Designing a minibinder against an acyl carrier protein

The target was an acyl carrier protein from Actinomycetota, and the sequence used may represent a single domain. Proteins of this family carry growing acyl chains between enzymes.

Target sequence: MAHSADHRPSASDPPSALHRTRQPPSKGAPVDQELFARFKKCAVEVLSVSEDQIVPEARFGDDLDADSLDLVELVMALEEEFDISVPEEELEGIETVGQAYDLVAGKL

Starting binder, 79 residues: SEEERIFTQILTFRLFIRLLIEQGEAALARGDERKIAKIRRHALNYRRGRALYVDLIPPEMLGEFQFEKLDGVVARLEA

Backbone model:
Amino acid sequence: MAHSADHRPSASDPPSALHRTRQPPSKGAPVDQELFARFKKCAVEVLSVSEDQIVPEARFGDDLDADSLDLVELVMALEEEFDISVPEEELEGIETVGQAYDLVAGKL
Amino acid sequence: SEEERIFTQILTFRLFIRLLIEQGEAALARGDERKIAKIRRHALNYRRGRALYVDLIPPEMLGEFQFEKLDGVVARLEA
């Protein structure tokens, strides 16, 4: 058992075998990988959906069963997380996850 | 500006409260148990939002938020 090749993480390793978020960039990717992950966390928590449902093409109504109250609650979470403001009139054109993400990204 | 951002966030919270009242009353009137259960979850987040924003709301705007009406609706939803 106490061979020199024990595969347990040591105290000198970066925290965590549990950090699922460490990924190399897949290409000259936008800084957006971390930004989208933060956005996705908000959407998962507010909408009570699976992480795999939060893709840019997903429609809030048809795909995620989100109503107007859900959307406003998501906007409140995004305003807080990203310290941005989203006036009510900007919500009227938002139908997909990608549109909401682009709105957030454009305010940063 | 920072002040404009905060003010817009306060307005979003006001919209949330208005929709929560409207949809809560409609769900109670129809006996829509699925919607009632969903709105109970939103009411938990209302309490968090109130803690976040209540001290930032200009005093002259407080009446626009209808906190007492919402609290009554939430009590009915939770009964």

The site was acidic and largely helical. The target's hydrophobic Leu69, Val72 and Met76 lay among the carboxylates of Asp70, Glu73, Glu79 and Glu80, flanked by one loop bearing Asp65 and Asp67 and another running from Asp83 to Pro87. The starting binder laid its first helix over the hydrophobic residues, while its second helix made mostly polar and charged contacts.

All structures and binding effects described here were predicted by computation, and none was measured. Each mutation was made in the binder, on the best sequence up to that point, called the working design.

1. Phe16Arg replaced a ring in the first helix that rested against the target's Leu69, Val72, Glu73 and Met76. The design scored far below the starting binder and was dropped. No reliable binding pose emerged, so the arginine's contacts were unknown. Putting a charge where an aromatic ring had covered hydrophobic surface probably disrupted the centre of the interface, even on so acidic a target.

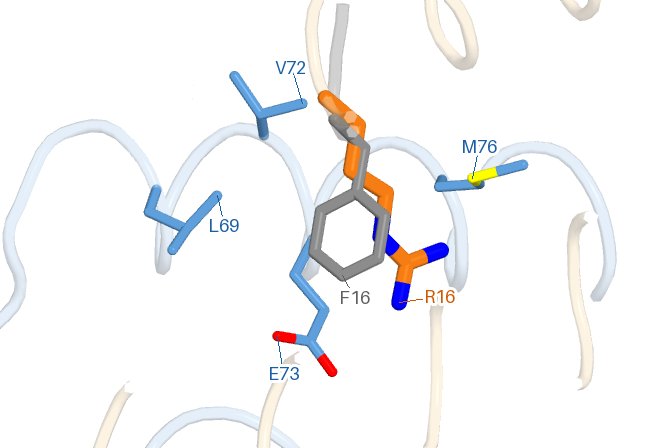
Phe16Arg, with the old side chain in gray, the new one in orange, and target Leu69, Val72, Glu73 and Met76 in blue. Only one of the repeated predictions is pictured each time, with dashes for its possible hydrogen bonds; some don't hold up in repeat predictions, and the text doesn't count them.

2. Arg41Thr shortened a second-helix residue that was hydrogen-bonded to the target's Ser48. The modelled interaction stayed about the same, and arginine was retained. Threonine made no lasting contact with the target, which suggested that the bond to Ser48 contributed little.

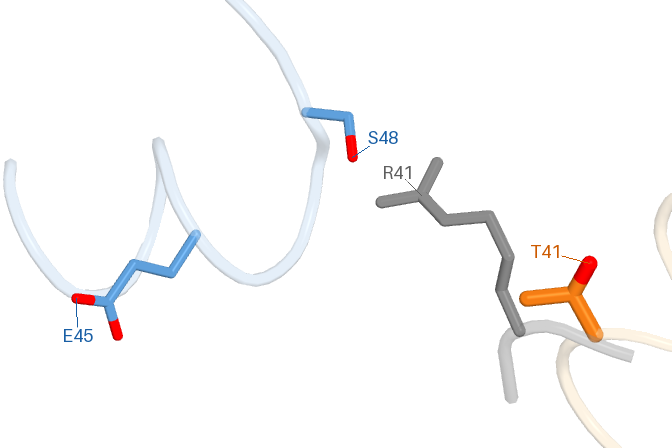
Arg41Thr, shown with target Glu45 and Ser48.

3. Leu19Glu put an acid in the first helix, where leucine had touched the target's Ser68, Leu69 and Val72. It scored about level with the working design and was not kept. Glutamate still lay against Leu69 and formed a hydrogen bond to Ser68, which may have offset the lost packing on Val72.

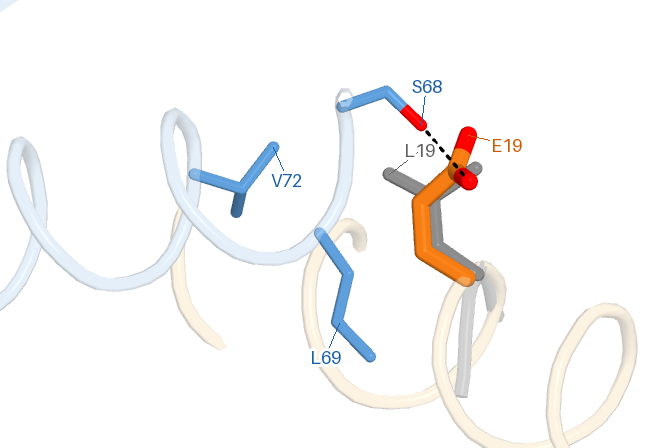
Leu19Glu beside target Ser68, Leu69 and Val72.

4. Glu60Asp trimmed a third-helix residue that had no consistent contact with the target. The prediction hardly moved, so the working design stood. Aspartate also stayed clear of the interface. Elsewhere, the binder's Arg41 gained a hydrogen bond to the backbone of target Val46, with no evident benefit.

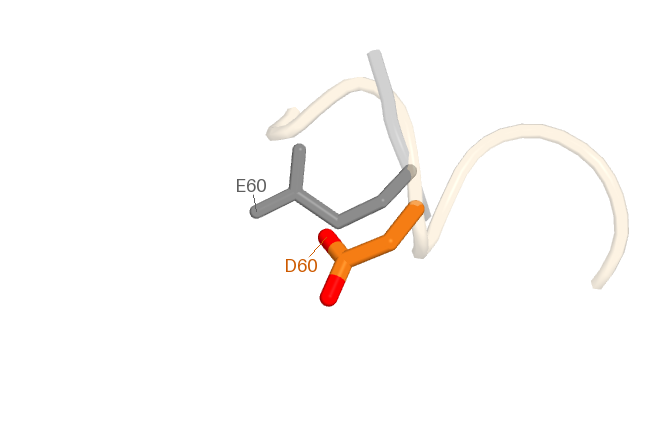
Glu60Asp, with no target residue near enough to draw.

5. Leu15Trp enlarged a first-helix side chain that sat against the target's Val72 and Glu88. The modelled interaction was essentially unchanged, and leucine stayed. Tryptophan kept those neighbours and reached target Leu91. The binder's Thr8 and Gln9 gained hydrogen bonds, but its Leu19 lost touch with target Val72, so gains and losses may have cancelled.

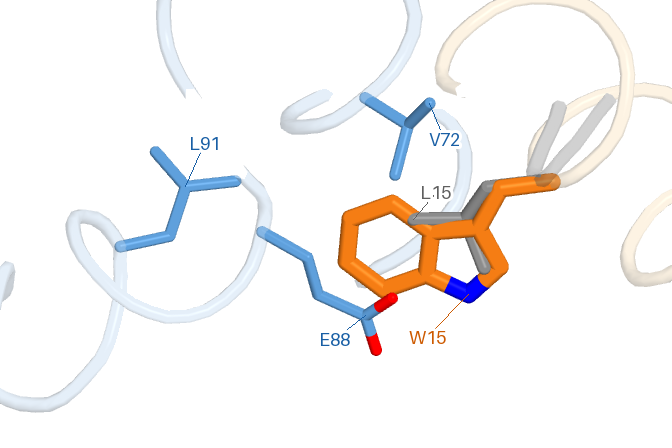
Leu15Trp with target Val72, Glu88 and Leu91.

6. Leu52Lys changed a second-helix leucine that leaned on the target's Glu80. The modelled interaction got stronger, and the mutation entered the working design. Lysine formed a salt bridge with Glu80, while the binder's Arg41 gained a salt bridge to target Asp70 and a hydrogen bond to the backbone of target Val46. A positive charge probably suited this acidic edge better than a hydrocarbon, which cannot pair with a carboxylate.

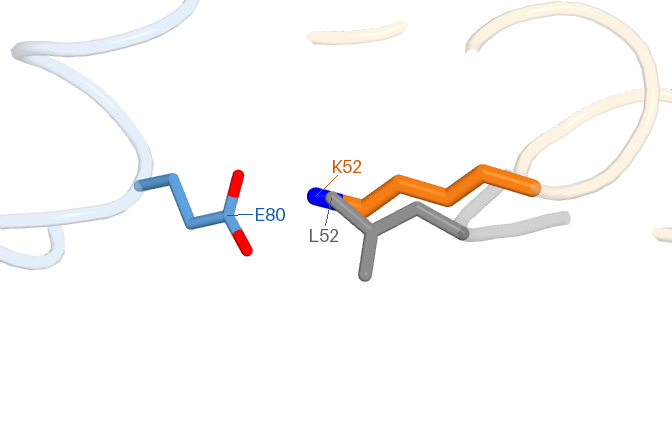
Leu52Lys next to target Glu80.

7. Gln23Phe replaced a first-helix glutamine that hydrogen-bonded to the target's Ser68 and touched its Leu69. This design scored above the working design and took its place. The ring lay against target Asp67 and Leu69, and the binder's His42 gained packing on target Glu73. Binder Arg41 moved its hydrogen bond from target Val46 to Ser48, and salt bridges from binder Arg18 to target Glu88 and from binder Lys38 to target Asp67 disappeared. Covering Leu69 with a nonpolar ring plausibly outweighed those losses.

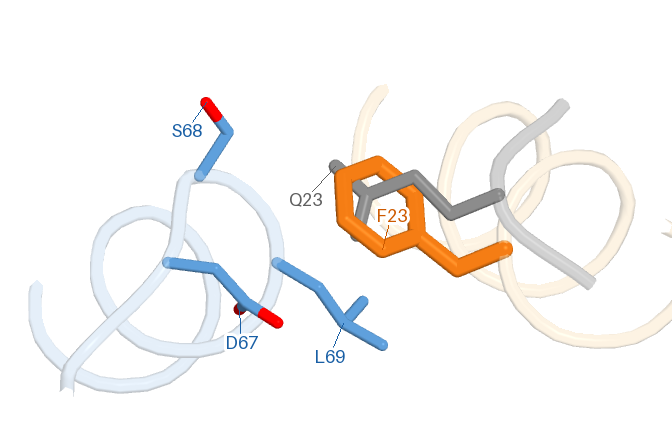
Gln23Phe alongside target Asp67, Ser68 and Leu69.

8. Leu56Lys added a positive charge at a second-helix position with no stable target contact. It made no appreciable difference to the prediction and was set aside. The lysine found no partner, suggesting that extra positive charge was of little use without an acid within reach.

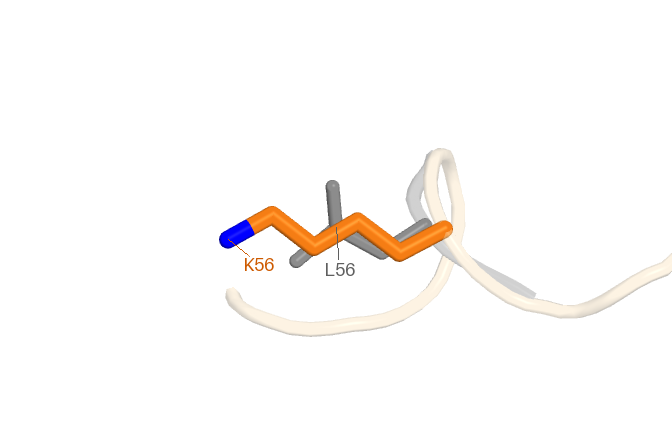
Leu56Lys, with no target residue in drawing range.

9. Leu70Ala cut back a fourth-helix residue that lay outside the interface. The modelled interaction became stronger, and alanine was carried forward with Lys52 and Phe23. It made no steady target contact either. The binder's Lys38 regained its salt bridge with target Asp67, while its Phe16 lost contact with target Val72. These shifts did not clearly explain the gain, although the binder's helices may have settled differently.

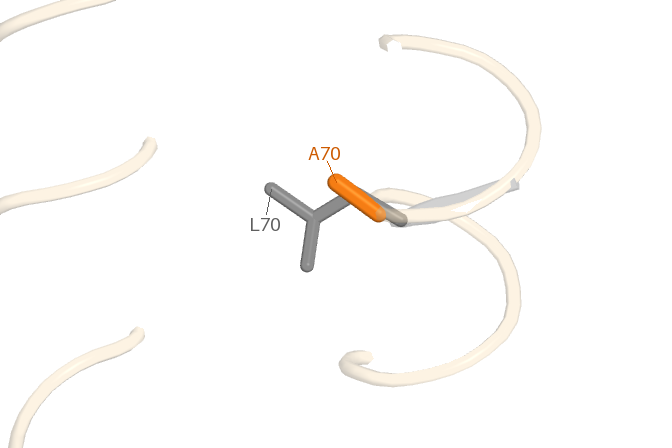
Leu70Ala, with no target residue close enough to show.

10. Arg34Tyr exchanged a second-helix arginine that formed a salt bridge with the target's Asp65. The result was a near tie, leaving the working design as it was. Tyrosine hydrogen-bonded to Asp65, perhaps standing in for the charge pair. The contact changes at binder Lys38 and Phe16 seen in the previous design also reversed, a further reason to doubt that they had caused its gain.

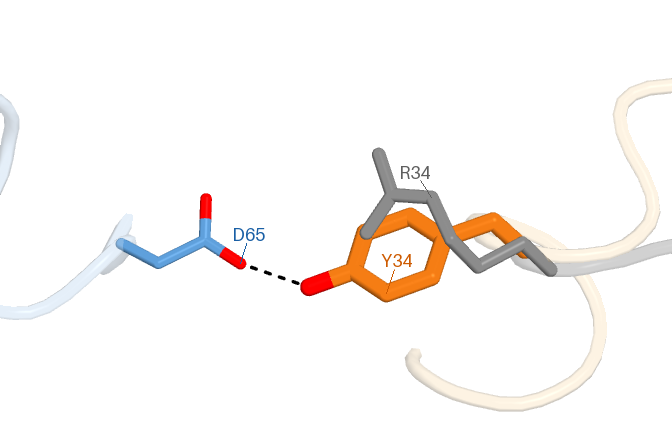
Arg34Tyr near target Asp65.

11. Arg18Tyr altered a first-helix residue that by then only grazed the target's Glu88. The modelled interaction held steady, and the mutation was not adopted. Tyrosine had no persistent target contact, so neither side chain appeared to contribute much here.

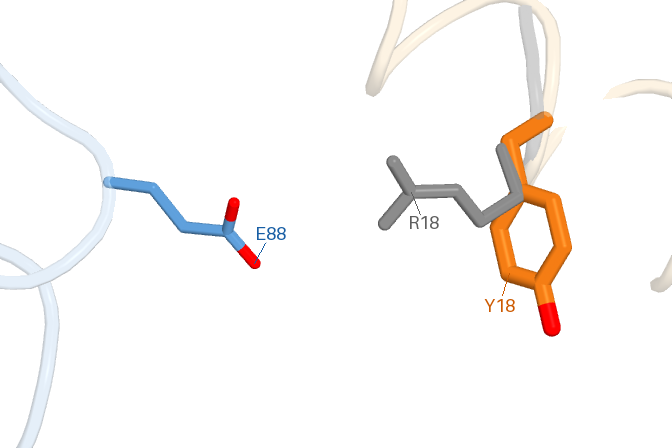
Arg18Tyr, shown with target Glu88.

12. Phe13Tyr added a hydroxyl to a first-helix ring lying on the target's Met76. The design scored much like the working design, which kept its phenylalanine. Tyrosine met Met76 as well, implying that the shared ring supplied the contact and the hydroxyl was simply tolerated.

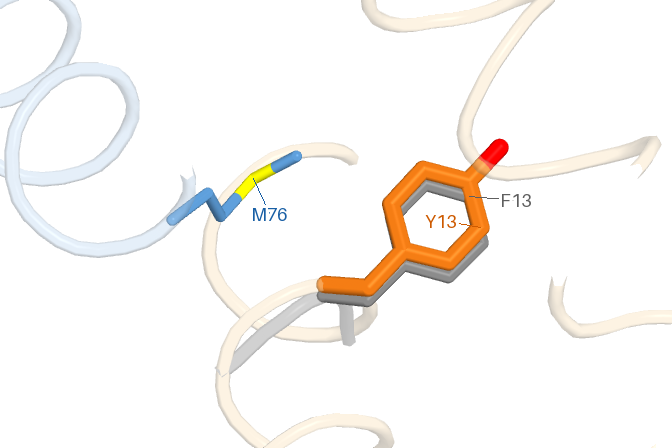
Phe13Tyr beside target Met76.

13. Gln9Asn shortened a first-helix amide that touched the target's Glu79 and hydrogen-bonded to the backbone of its Ile84. Predicted binding was about equal, and glutamine remained. Asparagine preserved those contacts and added a hydrogen bond to Glu79, but the binder's Arg5 lost its bond to the backbone of target Asp83. The exchange was probably close to even.

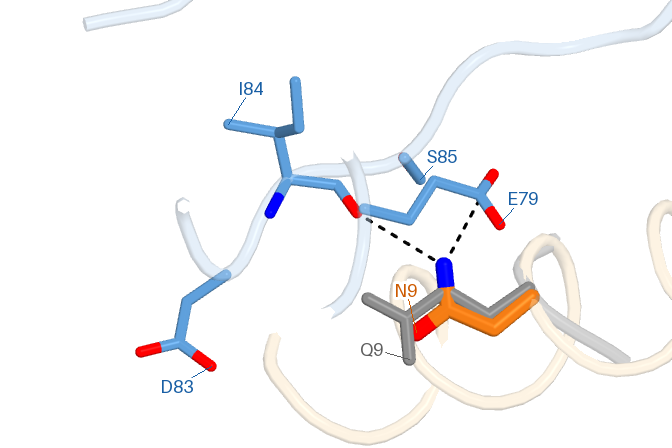
Gln9Asn with target Glu79, Asp83, Ile84 and Ser85.

14. Phe23Tyr modified the first-helix ring that covered the target's Asp67 and Leu69. The modelled interaction grew neither clearly stronger nor weaker, so phenylalanine stayed. Tyrosine covered the same residues, consistent with the aromatic surface being the useful feature at this position.

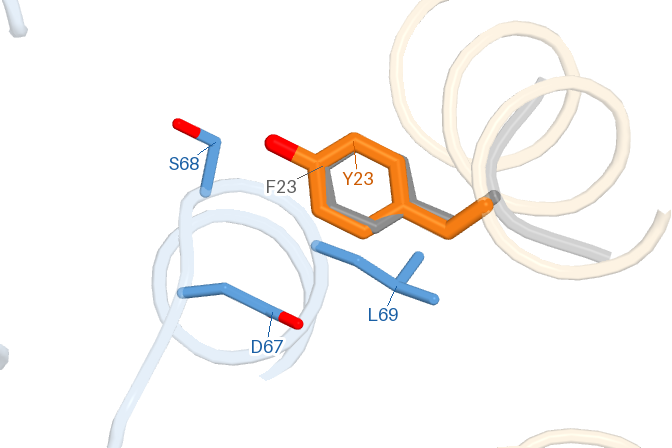
Phe23Tyr alongside target Asp67, Ser68 and Leu69.

15. His42Trp replaced a second-helix histidine that nestled against the target's Leu69, Asp70 and Glu73 and hydrogen-bonded to those acids. The design scored below the working design and was discarded. Tryptophan touched target Val46, Leu69 and Glu73 but made none of the histidine's hydrogen bonds. Binder Lys38 lost its salt bridge to target Asp67 and binder Asn45 its packing on target Glu73, although binder Arg41 gained a bond to the backbone of target Glu45. The larger ring probably fitted poorly into this polar network.

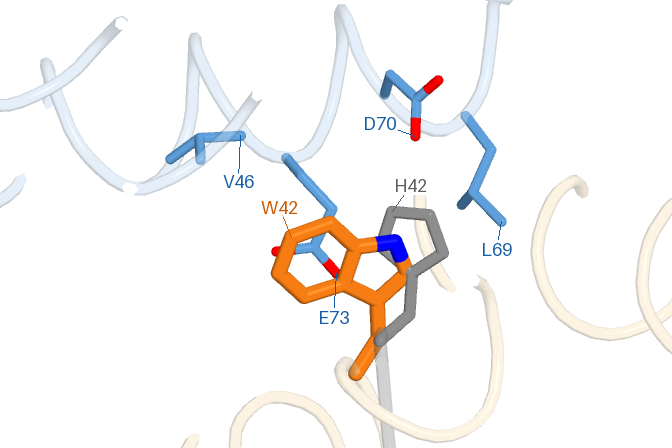
His42Trp among target Val46, Leu69, Asp70 and Glu73.

16. Thr8Glu introduced an acid early in the first helix, where threonine met the target's loop residues Ser85 and Pro87. Little changed in the prediction, and threonine was retained. Glutamate kept only the contact with Ser85, so packing against Pro87 seemed dispensable.

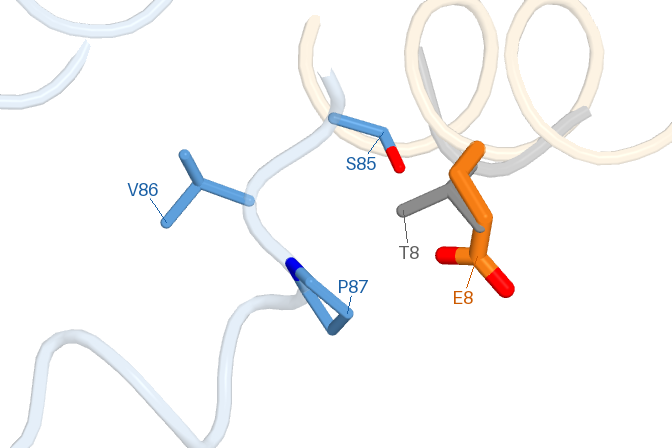
Thr8Glu next to target Ser85, Val86 and Pro87.

17. Leu20Ile changed the branching of a first-helix side chain in contact with the target's Leu69. It scored on a par with the working design and was not taken forward. Isoleucine also reached Leu69, so either hydrophobic shape apparently served. Binder Phe16 regained contact with target Val72, and binder Arg48 formed a salt bridge with target Glu80, without a clear payoff.

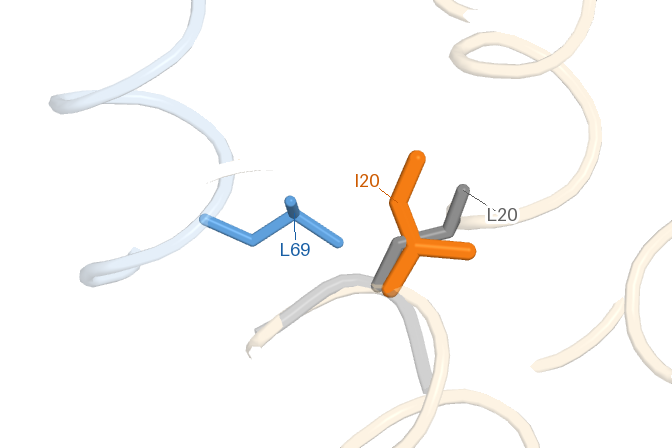
Leu20Ile beside target Leu69.

18. Thr8Asn put an amide in place of the threonine that rested on the target's Ser85 and Pro87. The modelled interaction remained about as strong, and the working design was unchanged. Asparagine merely brushed target Glu79 and Ser85. Together with the glutamate variant, this suggested that little depended on close packing at binder position 8.

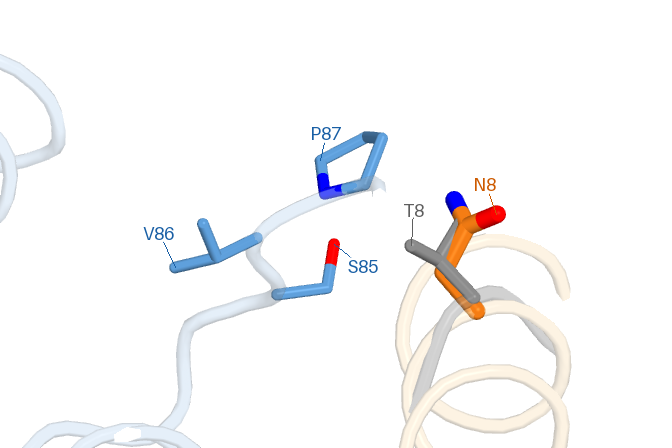
Thr8Asn, shown with target Ser85, Val86 and Pro87.

19. His42Glu placed a carboxylate where histidine touched the target's Leu69 and hydrogen-bonded to its Asp70 and Glu73. The modelled interaction got weaker, so histidine was kept. Glutamate still touched Leu69 and Glu73, but it lacked the hydrogen bonds and brought negative charge close to the acids. Binder Lys38 again lost its salt bridge to target Asp67. Repulsion probably contributed, though the decline with uncharged tryptophan pointed to the missing hydrogen bonds as a shared cause.

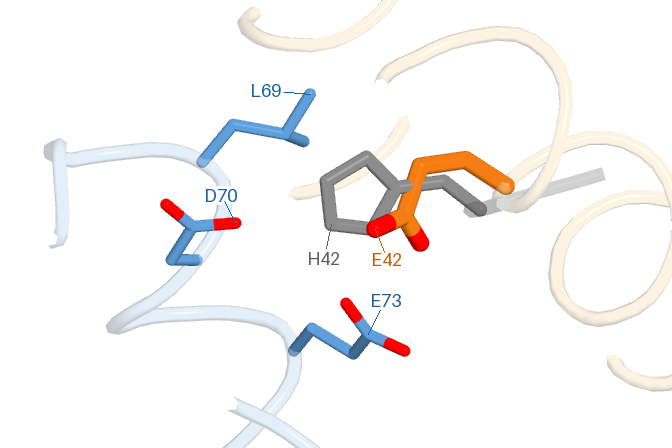
His42Glu among target Leu69, Asp70 and Glu73.

The best overall was design 9, carrying Gln23Phe/Leu52Lys/Leu70Ala. It scored far above the starting binder, and its interface was predicted with confidence.

Final binder sequence: SEEERIFTQILTFRLFIRLLIEFGEAALARGDERKIAKIRRHALNYRRGRAKYVDLIPPEMLGEFQFEKADGVVARLEA

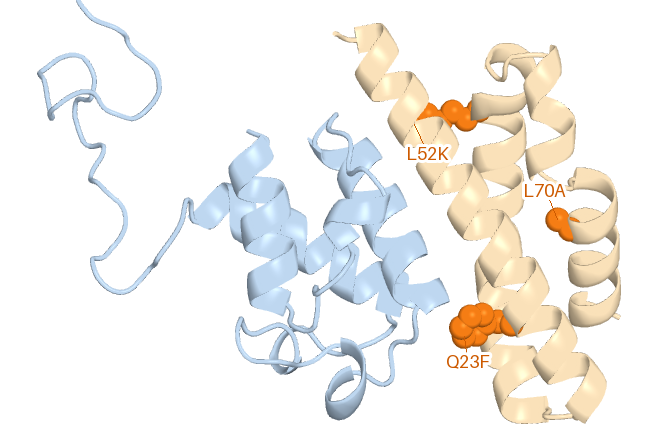
The final complex, with the target in pale blue, the binder in pale orange and the side chains from Gln23Phe/Leu52Lys/Leu70Ala as orange spheres.

Against this target, the predictions favored a hydrophobic face on the binder's first helix, with Phe13, Leu15, Phe16, Leu19, Leu20 and Phe23 covering the target's Leu69, Val72 and Met76. Binder Phe16 appeared central, although only arginine was tried in its place. Position 23 did better with an aromatic ring, whether phenylalanine or tyrosine. Positions 13, 15 and 20 accepted other aromatic or hydrophobic side chains, and position 19 even tolerated glutamate.

On the second helix, the predictions favored His42, compact and able to hydrogen-bond to the target's Asp70 and Glu73. The binder's Arg34, Lys35 and Lys38 paired with nearby target aspartates, though tyrosine served equally at 34. Lysine was preferred to leucine at 52, but its salt bridge to target Glu80 was not among the final model's contacts, so that explanation remained tentative. Alanine was favored at binder position 70 for reasons the contacts left open. The changes to avoid, by these predictions, were a charged residue such as arginine in place of Phe16, and a bulky or acidic one in place of His42.